The target is a DUF4326 domain-containing protein from Cyanophyceae.

Target sequence, which may be one domain of the protein: MNLQLMNGKVTGFVGKNKIYIGRENRRYQLAPSPLANPYVIGRDGNRTEIIAKYRLWLWHNIQHWQKTRELNPVIEELLNICERLSQGQSLIFTCWCSPKACHGEVLIRCVHWMMQQDFTS

Starting minibinder sequence: MSFLLRHFLSLSKKQLKKMAKKYRKSKKARRLLRKLAKQVKKLKKAAKKAKKKKKSDDVAEVAELVAQISRIYKMFAKALQ

The predicted pose of the binder on its target:
Amino acid sequence: MNLQLMNGKVTGFVGKNKIYIGRENRRYQLAPSPLANPYVIGRDGNRTEIIAKYRLWLWHNIQHWQKTRELNPVIEELLNICERLSQGQSLIFTCWCSPKACHGEVLIRCVHWMMQQDFTS
Amino acid sequence: MSFLLRHFLSLSKKQLKKMAKKYRKSKKARRLLRKLAKQVKKLKKAAKKAKKKKKSDDVAEVAELVAQISRIYKMFAKALQ
């Protein structure tokens, strides 16, 4: 599995194997990602605090999906990412924050975990 | 086996019925859930056949059904927004 996190200012935000994971940015014509951190530095805490909130938020979405199998935009995007990786694609998450810590690191760990799950027996 | 294939094969009849009951007042959701249940049933049959025979046409049918189910899910999720 090859999944990287890169600053979109360095590598470009959009491309065949690039997945934007940030909020709306009209200057760069970037639609909001369903995987964007819904928590804002300052408003919702400092950088460390909002990343911790993102981890819980993402985990709750996954737990709800595990119980119900209902899709929403968050889970739909996660499942598509997992499918592309299972097909052998190399993907790059693009964000604004690297090299500073961000929600993208949590997201990569989540995708790794999801790729290892056995849905049937 | 692809990630989406494993996910869709794990959908139970009970889970689909629960979704149908939850969204029974939406005509569009009911129609999409009936389509979903039908295509999941077809996928389970096609996946079993493809595993047993390993022919390229059977594998292609499984891949097409996965794509169809994914599209139905997207339409269903949109209808609920």
């Amino acid at each position: 599995m090859n999944l990287q996190l890169m600053n979109g200012k360095v590598t470009g935000f959009v491309g065949k194997n690039k997945i934007y994971i940030g909020r709306e940015n009209r200057r760069y014509q970037l639609a909001p990602s369903p995987l964007a951190n819904p928590y804002v530095i300052g408003r919702d805490g400092n950088r460390t605090e909002i990343i911790a909130k993102y981890r819980l938020w993402l985990w709750h979405n996954i737990q709800h999906w595990q119980k119900t199998r209902e899709l929403n935009p968050v889970i739909e995007e996660l499942l598509n990412i997992c499918e592309r990786l299972s097909q052998g694609q190399s993907l790059i998450f693009t964000c604004w924050c690297s090299p500073k810590a961000c929600h993208g690191e949590v997201l990569i760990r989540c995708v790794h975990w999801m790729m290892q799950q056995d849905f049937t027996s | 086996m692809s990630f989406l294939l494993r996910h869709f094969l794990s959908l139970s009849k009970k889970q689909l019925k629960k979704m149908a009951k939850k969204y029974r007042k939406s005509k569009k959701a009911r129609r999409l859930l009936r389509k979903l249940a039908k295509q999941v049933k077809k996928l389970k049959k096609a996946a079993k056949k493809a595993k047993k025979k390993k022919k390229s046409d059977d594998v292609a049918e499984v891949a097409e059904l996965v794509a169809q189910i994914s599209r139905i899910y997207k339409m269903f999720a949109k209808a609920l927004q």

All structures and changes in binding described here come from computation, not from measurement.

The first design carries Q15H, in the binder's second helix, where the glutamine rests against R69 in a target loop. The mutation is expected to help. Histidine keeps that contact and also reaches the target's T68, perhaps because its flat ring offers the loop a broader surface. Elsewhere, binder H7 gains contacts with target W65, R69 and L71, while binder L4 and K74 lose theirs, so the benefit may not be purely local. Q15H enters the parent sequence, the best design so far, against which each new one is compared.

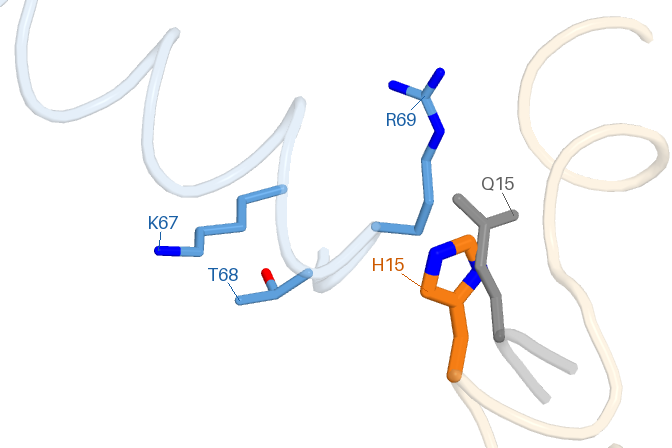
Q15H beside target K67, T68 and R69, with the old side chain in gray, the new one in orange and target residues in blue. Dashes in these pictures mark polar contacts in a single prediction; a bond that most other predictions lack is treated as absent in the text.

In the binder's first helix, F8D replaces a phenylalanine that only grazes the target's L71. Computed binding drops sharply, and the design cannot be placed on the target with confidence. So faint a contact hardly explains the loss. The ring may support the binder's own fold, or a charge may be costly so near a nonpolar surface. F8 stays.

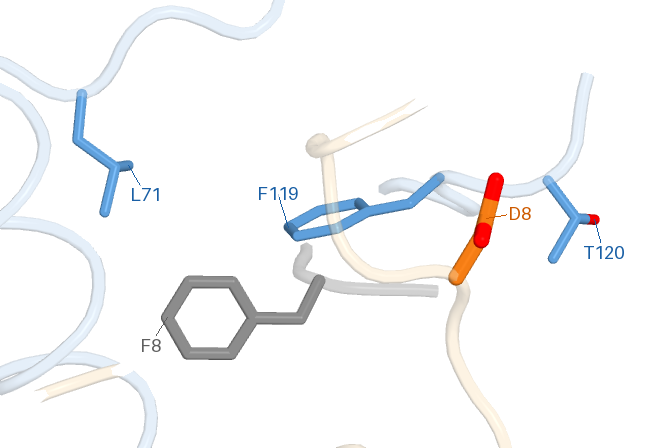
F8D, laid onto the parent's pose, with target L71, F119 and T120.

Y73K alters the binder's fourth helix, where the tyrosine lies against target L71 and hydrogen-bonds to its backbone. This design is predicted to bind worse and is set aside. Lysine still touches L71 and forms a salt bridge with target E76, but the hydrogen bond is gone, and the contacts of binder F3 and R6 shift. An exposed ion pair is probably poor compensation for a rigid ring that holds a hydroxyl against the target's main chain.

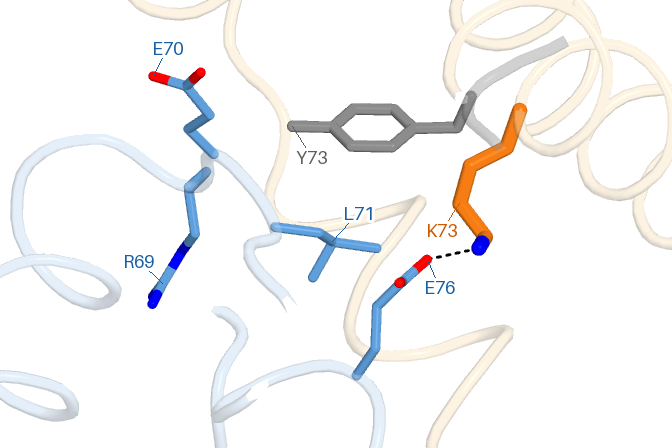
Y73K with target R69, E70, L71 and E76.

Next comes Y23I, in the second helix. The tyrosine both leans on the target's E70 and hydrogen-bonds to it. The mutation is expected to hurt, so Y23 is retained. Isoleucine makes no lasting contact with the target, presumably because it is too short to reach the glutamate and has no donor to offer its carboxylate.

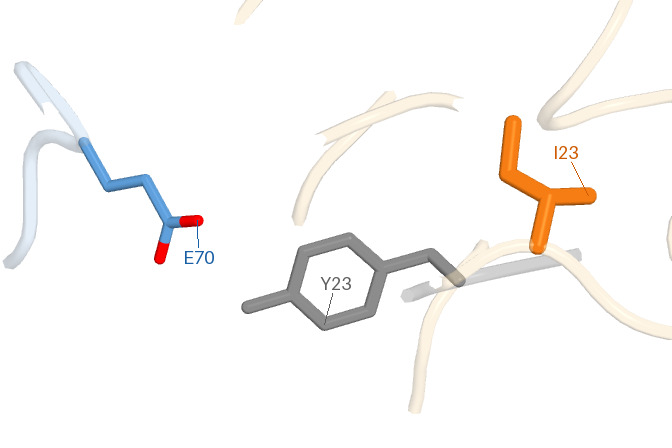
Y23I with target E70.

L4I exchanges a first-helix leucine, which has no consistent target contact in the parent sequence, for its isomer. Computed binding goes up. Isoleucine brushes target L71 and L79, and the neighboring binder F3 picks up target S86. Branching closer to the backbone may suit this nonpolar patch, although such light contacts give only a partial explanation. The parent sequence now carries Q15H and L4I.

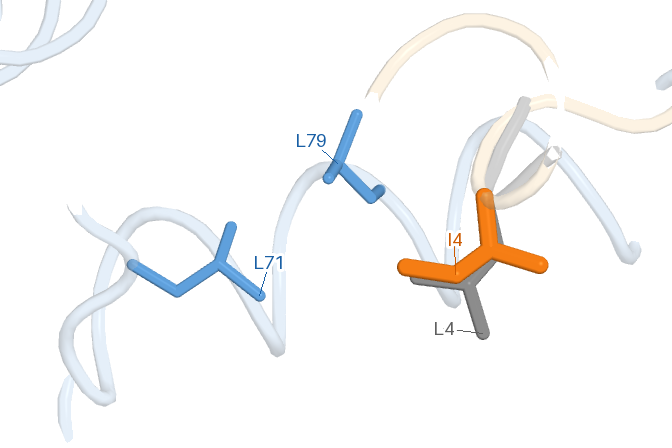
L4I with target L71 and L79.

I69A shortens a residue of the binder's fourth helix that makes no regular contact with the target. Predicted binding stays about the same. Alanine is likewise out of contact, and although binder I4 settles against target L79 and binder S10 against target F119, these shifts bring no clear benefit. The larger side chain seems dispensable for binding, but the mutation is not carried forward.

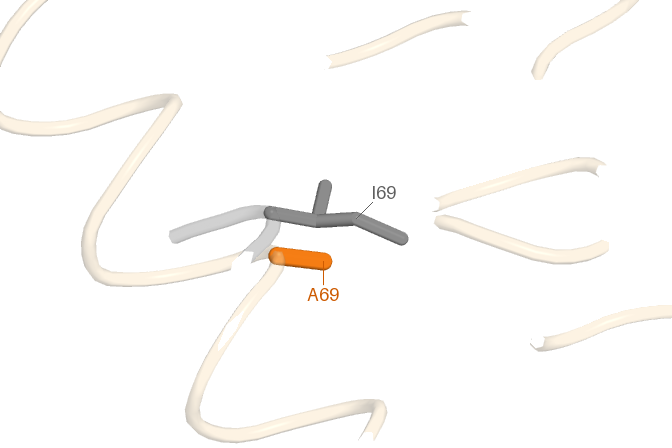
I69A, with no target residue near enough to be drawn.

With M19L, the change falls on a second-helix methionine that lies against target E70. The design is predicted to bind worse, and M19 remains. Leucine touches the same glutamate, so the contacts alone do not account for the difference. Methionine's slender, flexible chain may follow the target loop more closely than a branched one can.

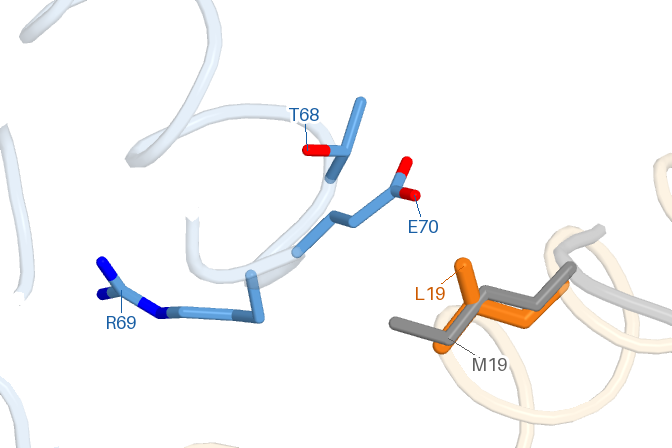
M19L with target T68, R69 and E70.

M19K puts a lysine in place of that same methionine beside target E70. It is expected to hurt badly, and no reliable bound arrangement emerges. A positive charge might seem a natural partner for glutamate, but binder K22 already forms a salt bridge with E70 in the starting design, and target R69 is close by. Taken with the leucine result, this suggests that position 19 needs a side chain that is both flexible and uncharged. Methionine is kept.

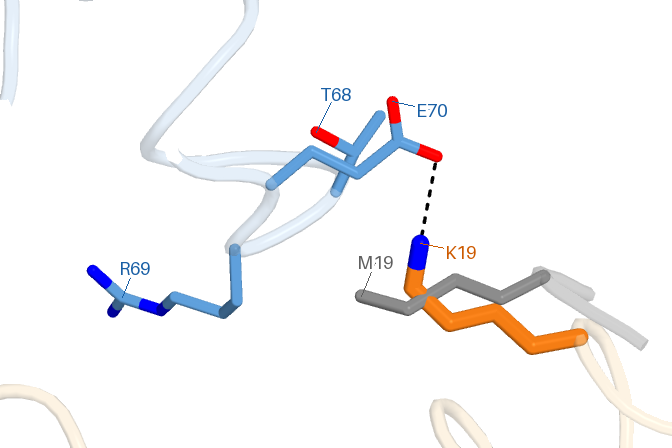
M19K with target T68, R69 and E70.

Near the binder's N-terminus, F3K replaces a ring that nestles among target C82, E83, S86, M115 and F119, while the residue's backbone hydrogen-bonds to E83. Computed binding falls steeply, and the model finds no convincing way to dock the design. Phenylalanine probably anchors the first helix in this largely nonpolar site. Lysine would cover it less well and would pay to bring its charge out of water. The parent sequence keeps F3.

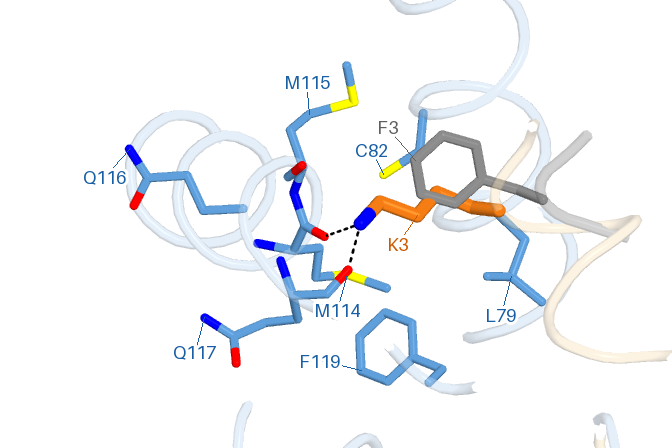
F3K with target L79, C82, M114, M115, Q116, Q117 and F119.

S10L enlarges a first-helix serine that touches target R69 and hydrogen-bonds to it. The resulting design is predicted to bind worse and is dropped. Leucine contacts both R69 and target F119, but its side chain cannot form a hydrogen bond. The added nonpolar contact apparently does not make up for losing a small polar partner for the arginine.

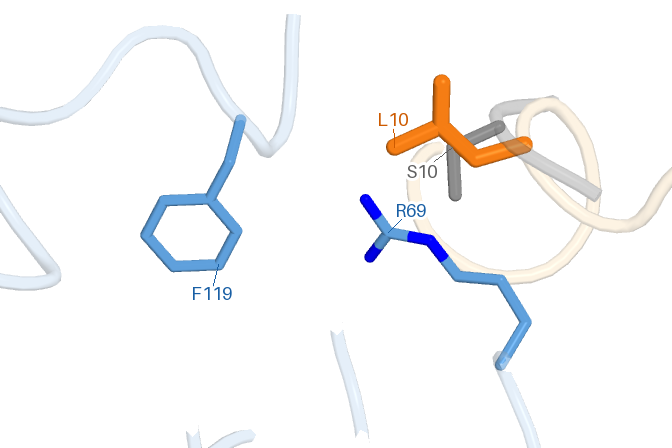
S10L with target R69 and F119.

Y73F removes only the hydroxyl from the binder tyrosine that sits on target L71 and bonds to its backbone. Computed binding goes down a long way, so the tyrosine stays. The ring still meets L71, but the hydrogen bond disappears. Binder Y23 also stops resting on target E70, while binder I4 gains contact with target L79. Both phenylalanine and lysine keep the L71 contact and lose the bond, which points to the hydroxyl as the important feature. Lysine's salt bridge may be why it suffers less.

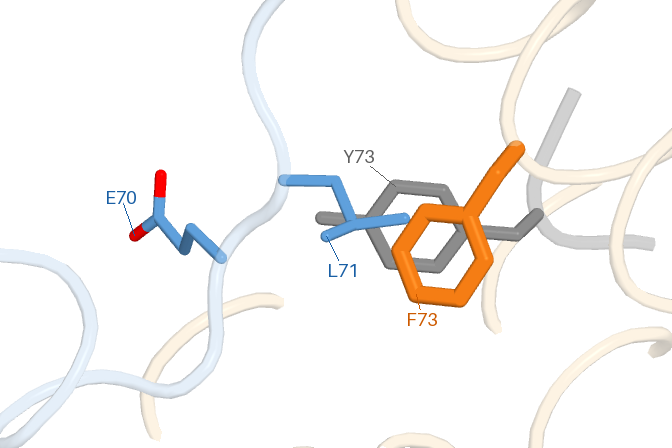
Y73F with target E70 and L71.

H7V changes a first-helix histidine that hydrogen-bonds to target W65 and lies against W65, R69, L71 and L79. This design is predicted to bind much better. Valine keeps contact with W65, adds target F119, and hydrogen-bonds to R69 through its backbone. Along the same helix, binder I4 now touches target E83 and makes a backbone hydrogen bond to it, and binder R6 bonds to the backbone of target M115. Some contacts lapse: binder F3 with S86, R6 with F119, and S10's close packing with R69.

A compact, nonpolar side chain probably lets the whole helix seat more favorably, which would outweigh the loss of histidine's wider reach. H7V joins Q15H and L4I in the parent sequence.

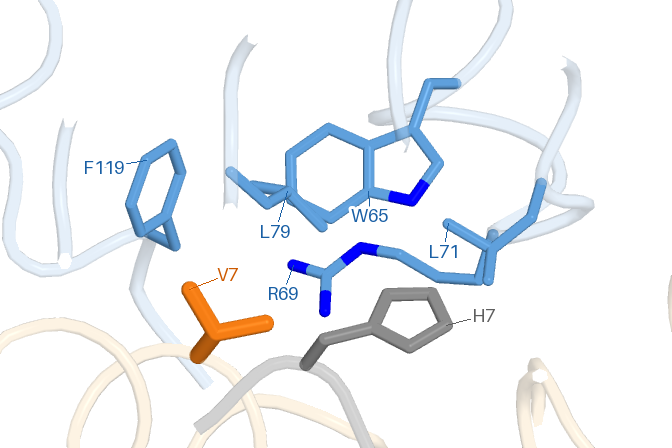
H7V with target W65, R69, L71, L79 and F119.

K54G removes the side chain of a lysine in a binder loop that has no persistent contact with the target. Computed binding is essentially unchanged. Glycine makes no contact either, and the loop appears to tolerate both the lost charge and the extra flexibility. With nothing gained, the lysine remains.

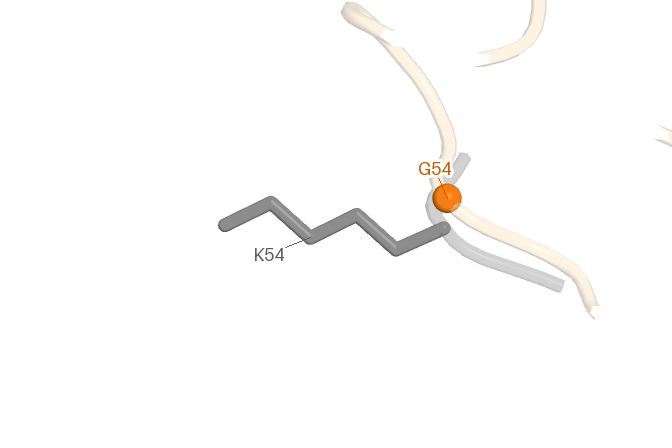
K54G, with no target residue within drawing range.

In the loop after the binder's first helix, L11Q replaces a leucine that presses against target R69. The mutation is expected to hurt severely, leaving no trustworthy model of the complex. Although arginine is charged, its carbon chain and flat guanidinium face can sit well against nonpolar groups. Leucine likely supplies such a surface, and may also steady the turn between helices, in ways that polar glutamine cannot. L11 is retained.

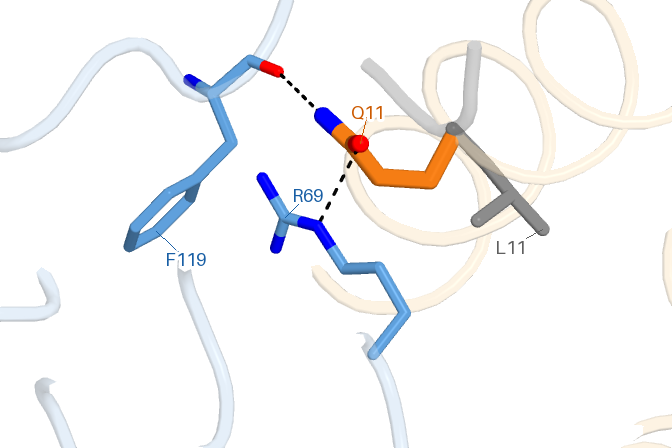
L11Q with target R69 and F119.

F76Y adds a hydroxyl to a phenylalanine in the binder's fourth helix that does not hold any contact with the target. The design is predicted to bind far worse and is not kept. Tyrosine does not engage the target either, yet the second helix's contacts change: binder M19 leaves target E70, binder K22 rests against it, and binder H15 bonds to the backbone of target Q66. The effect is presumably indirect, perhaps because the hydroxyl disturbs packing between the binder's helices.

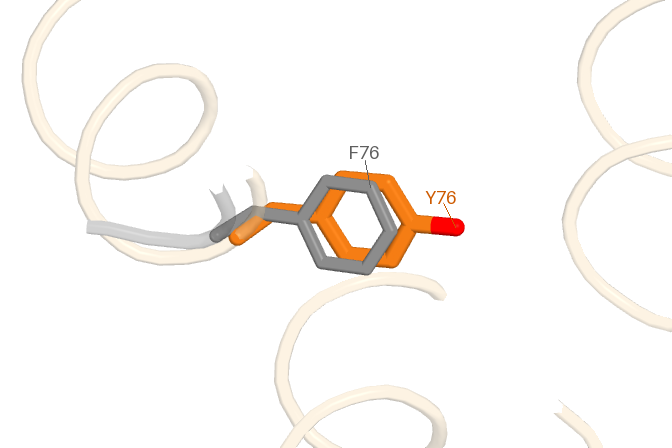
F76Y, with no target residue close enough to show.

K53S changes a lysine in the binder's third helix, again with no stable target contact. It is expected neither to help nor to hurt appreciably. Serine also stays clear of the target. The backbone hydrogen bond from binder V7 to target R69 is lost, which suggests that this bond is not the main source of valine's predicted benefit. The parent sequence is left as it is.

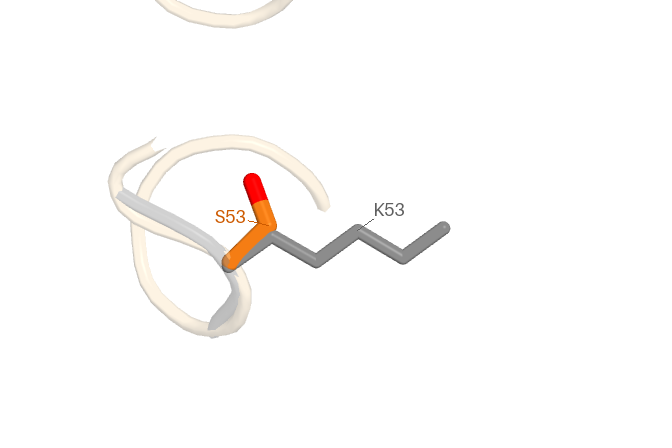
K53S, with no target residue nearby to draw.

The best design overall combines L4I, H7V and Q15H. It is predicted to bind far better than the starting design, and its interface is modelled with confidence.

Final sequence: MSFILRVFLSLSKKHLKKMAKKYRKSKKARRLLRKLAKQVKKLKKAAKKAKKKKKSDDVAEVAELVAQISRIYKMFAKALQ

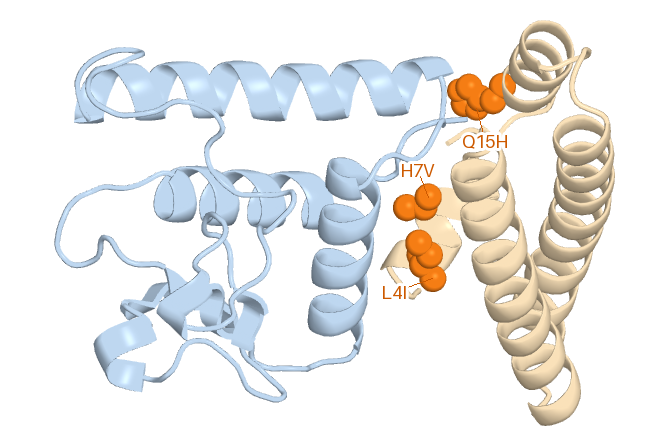
The final complex, with the target in pale blue, the binder in pale orange and the side chains that differ from the start as orange spheres.

For this target, the predictions favor a binder that engages two neighboring regions. One is the largely nonpolar surface formed by target W65, L79, C82, M114, M115 and F119. It suits an aromatic anchor at binder position 3, isoleucine over leucine at 4, and compact valine over histidine at 7. Backbone hydrogen bonds from binder positions 3 and 4 to target E83, and bonds from binder R6 to the target's main chain, line its edge.

The other is the target loop from R69 to L71. Around R69, the predictions favor a small hydrogen-bonding residue at binder position 10, leucine at 11 and histidine at 15. Target E70 is served by flexible, uncharged methionine at 19, a salt bridge from lysine at 22 and a tyrosine at 23. Position 73 calls for tyrosine with its hydroxyl, which in the final model bonds to target W65 and the backbone of R69.

The predictions disfavor putting charged or polar groups in place of binder F3, F8, L11 or M19, and giving up the hydroxyl-bearing residues at 10, 23 or 73, even for a new contact. The mutations tried at binder positions 53, 54 and 69 make little computed difference, but F76 shows that a residue can matter greatly without touching the target.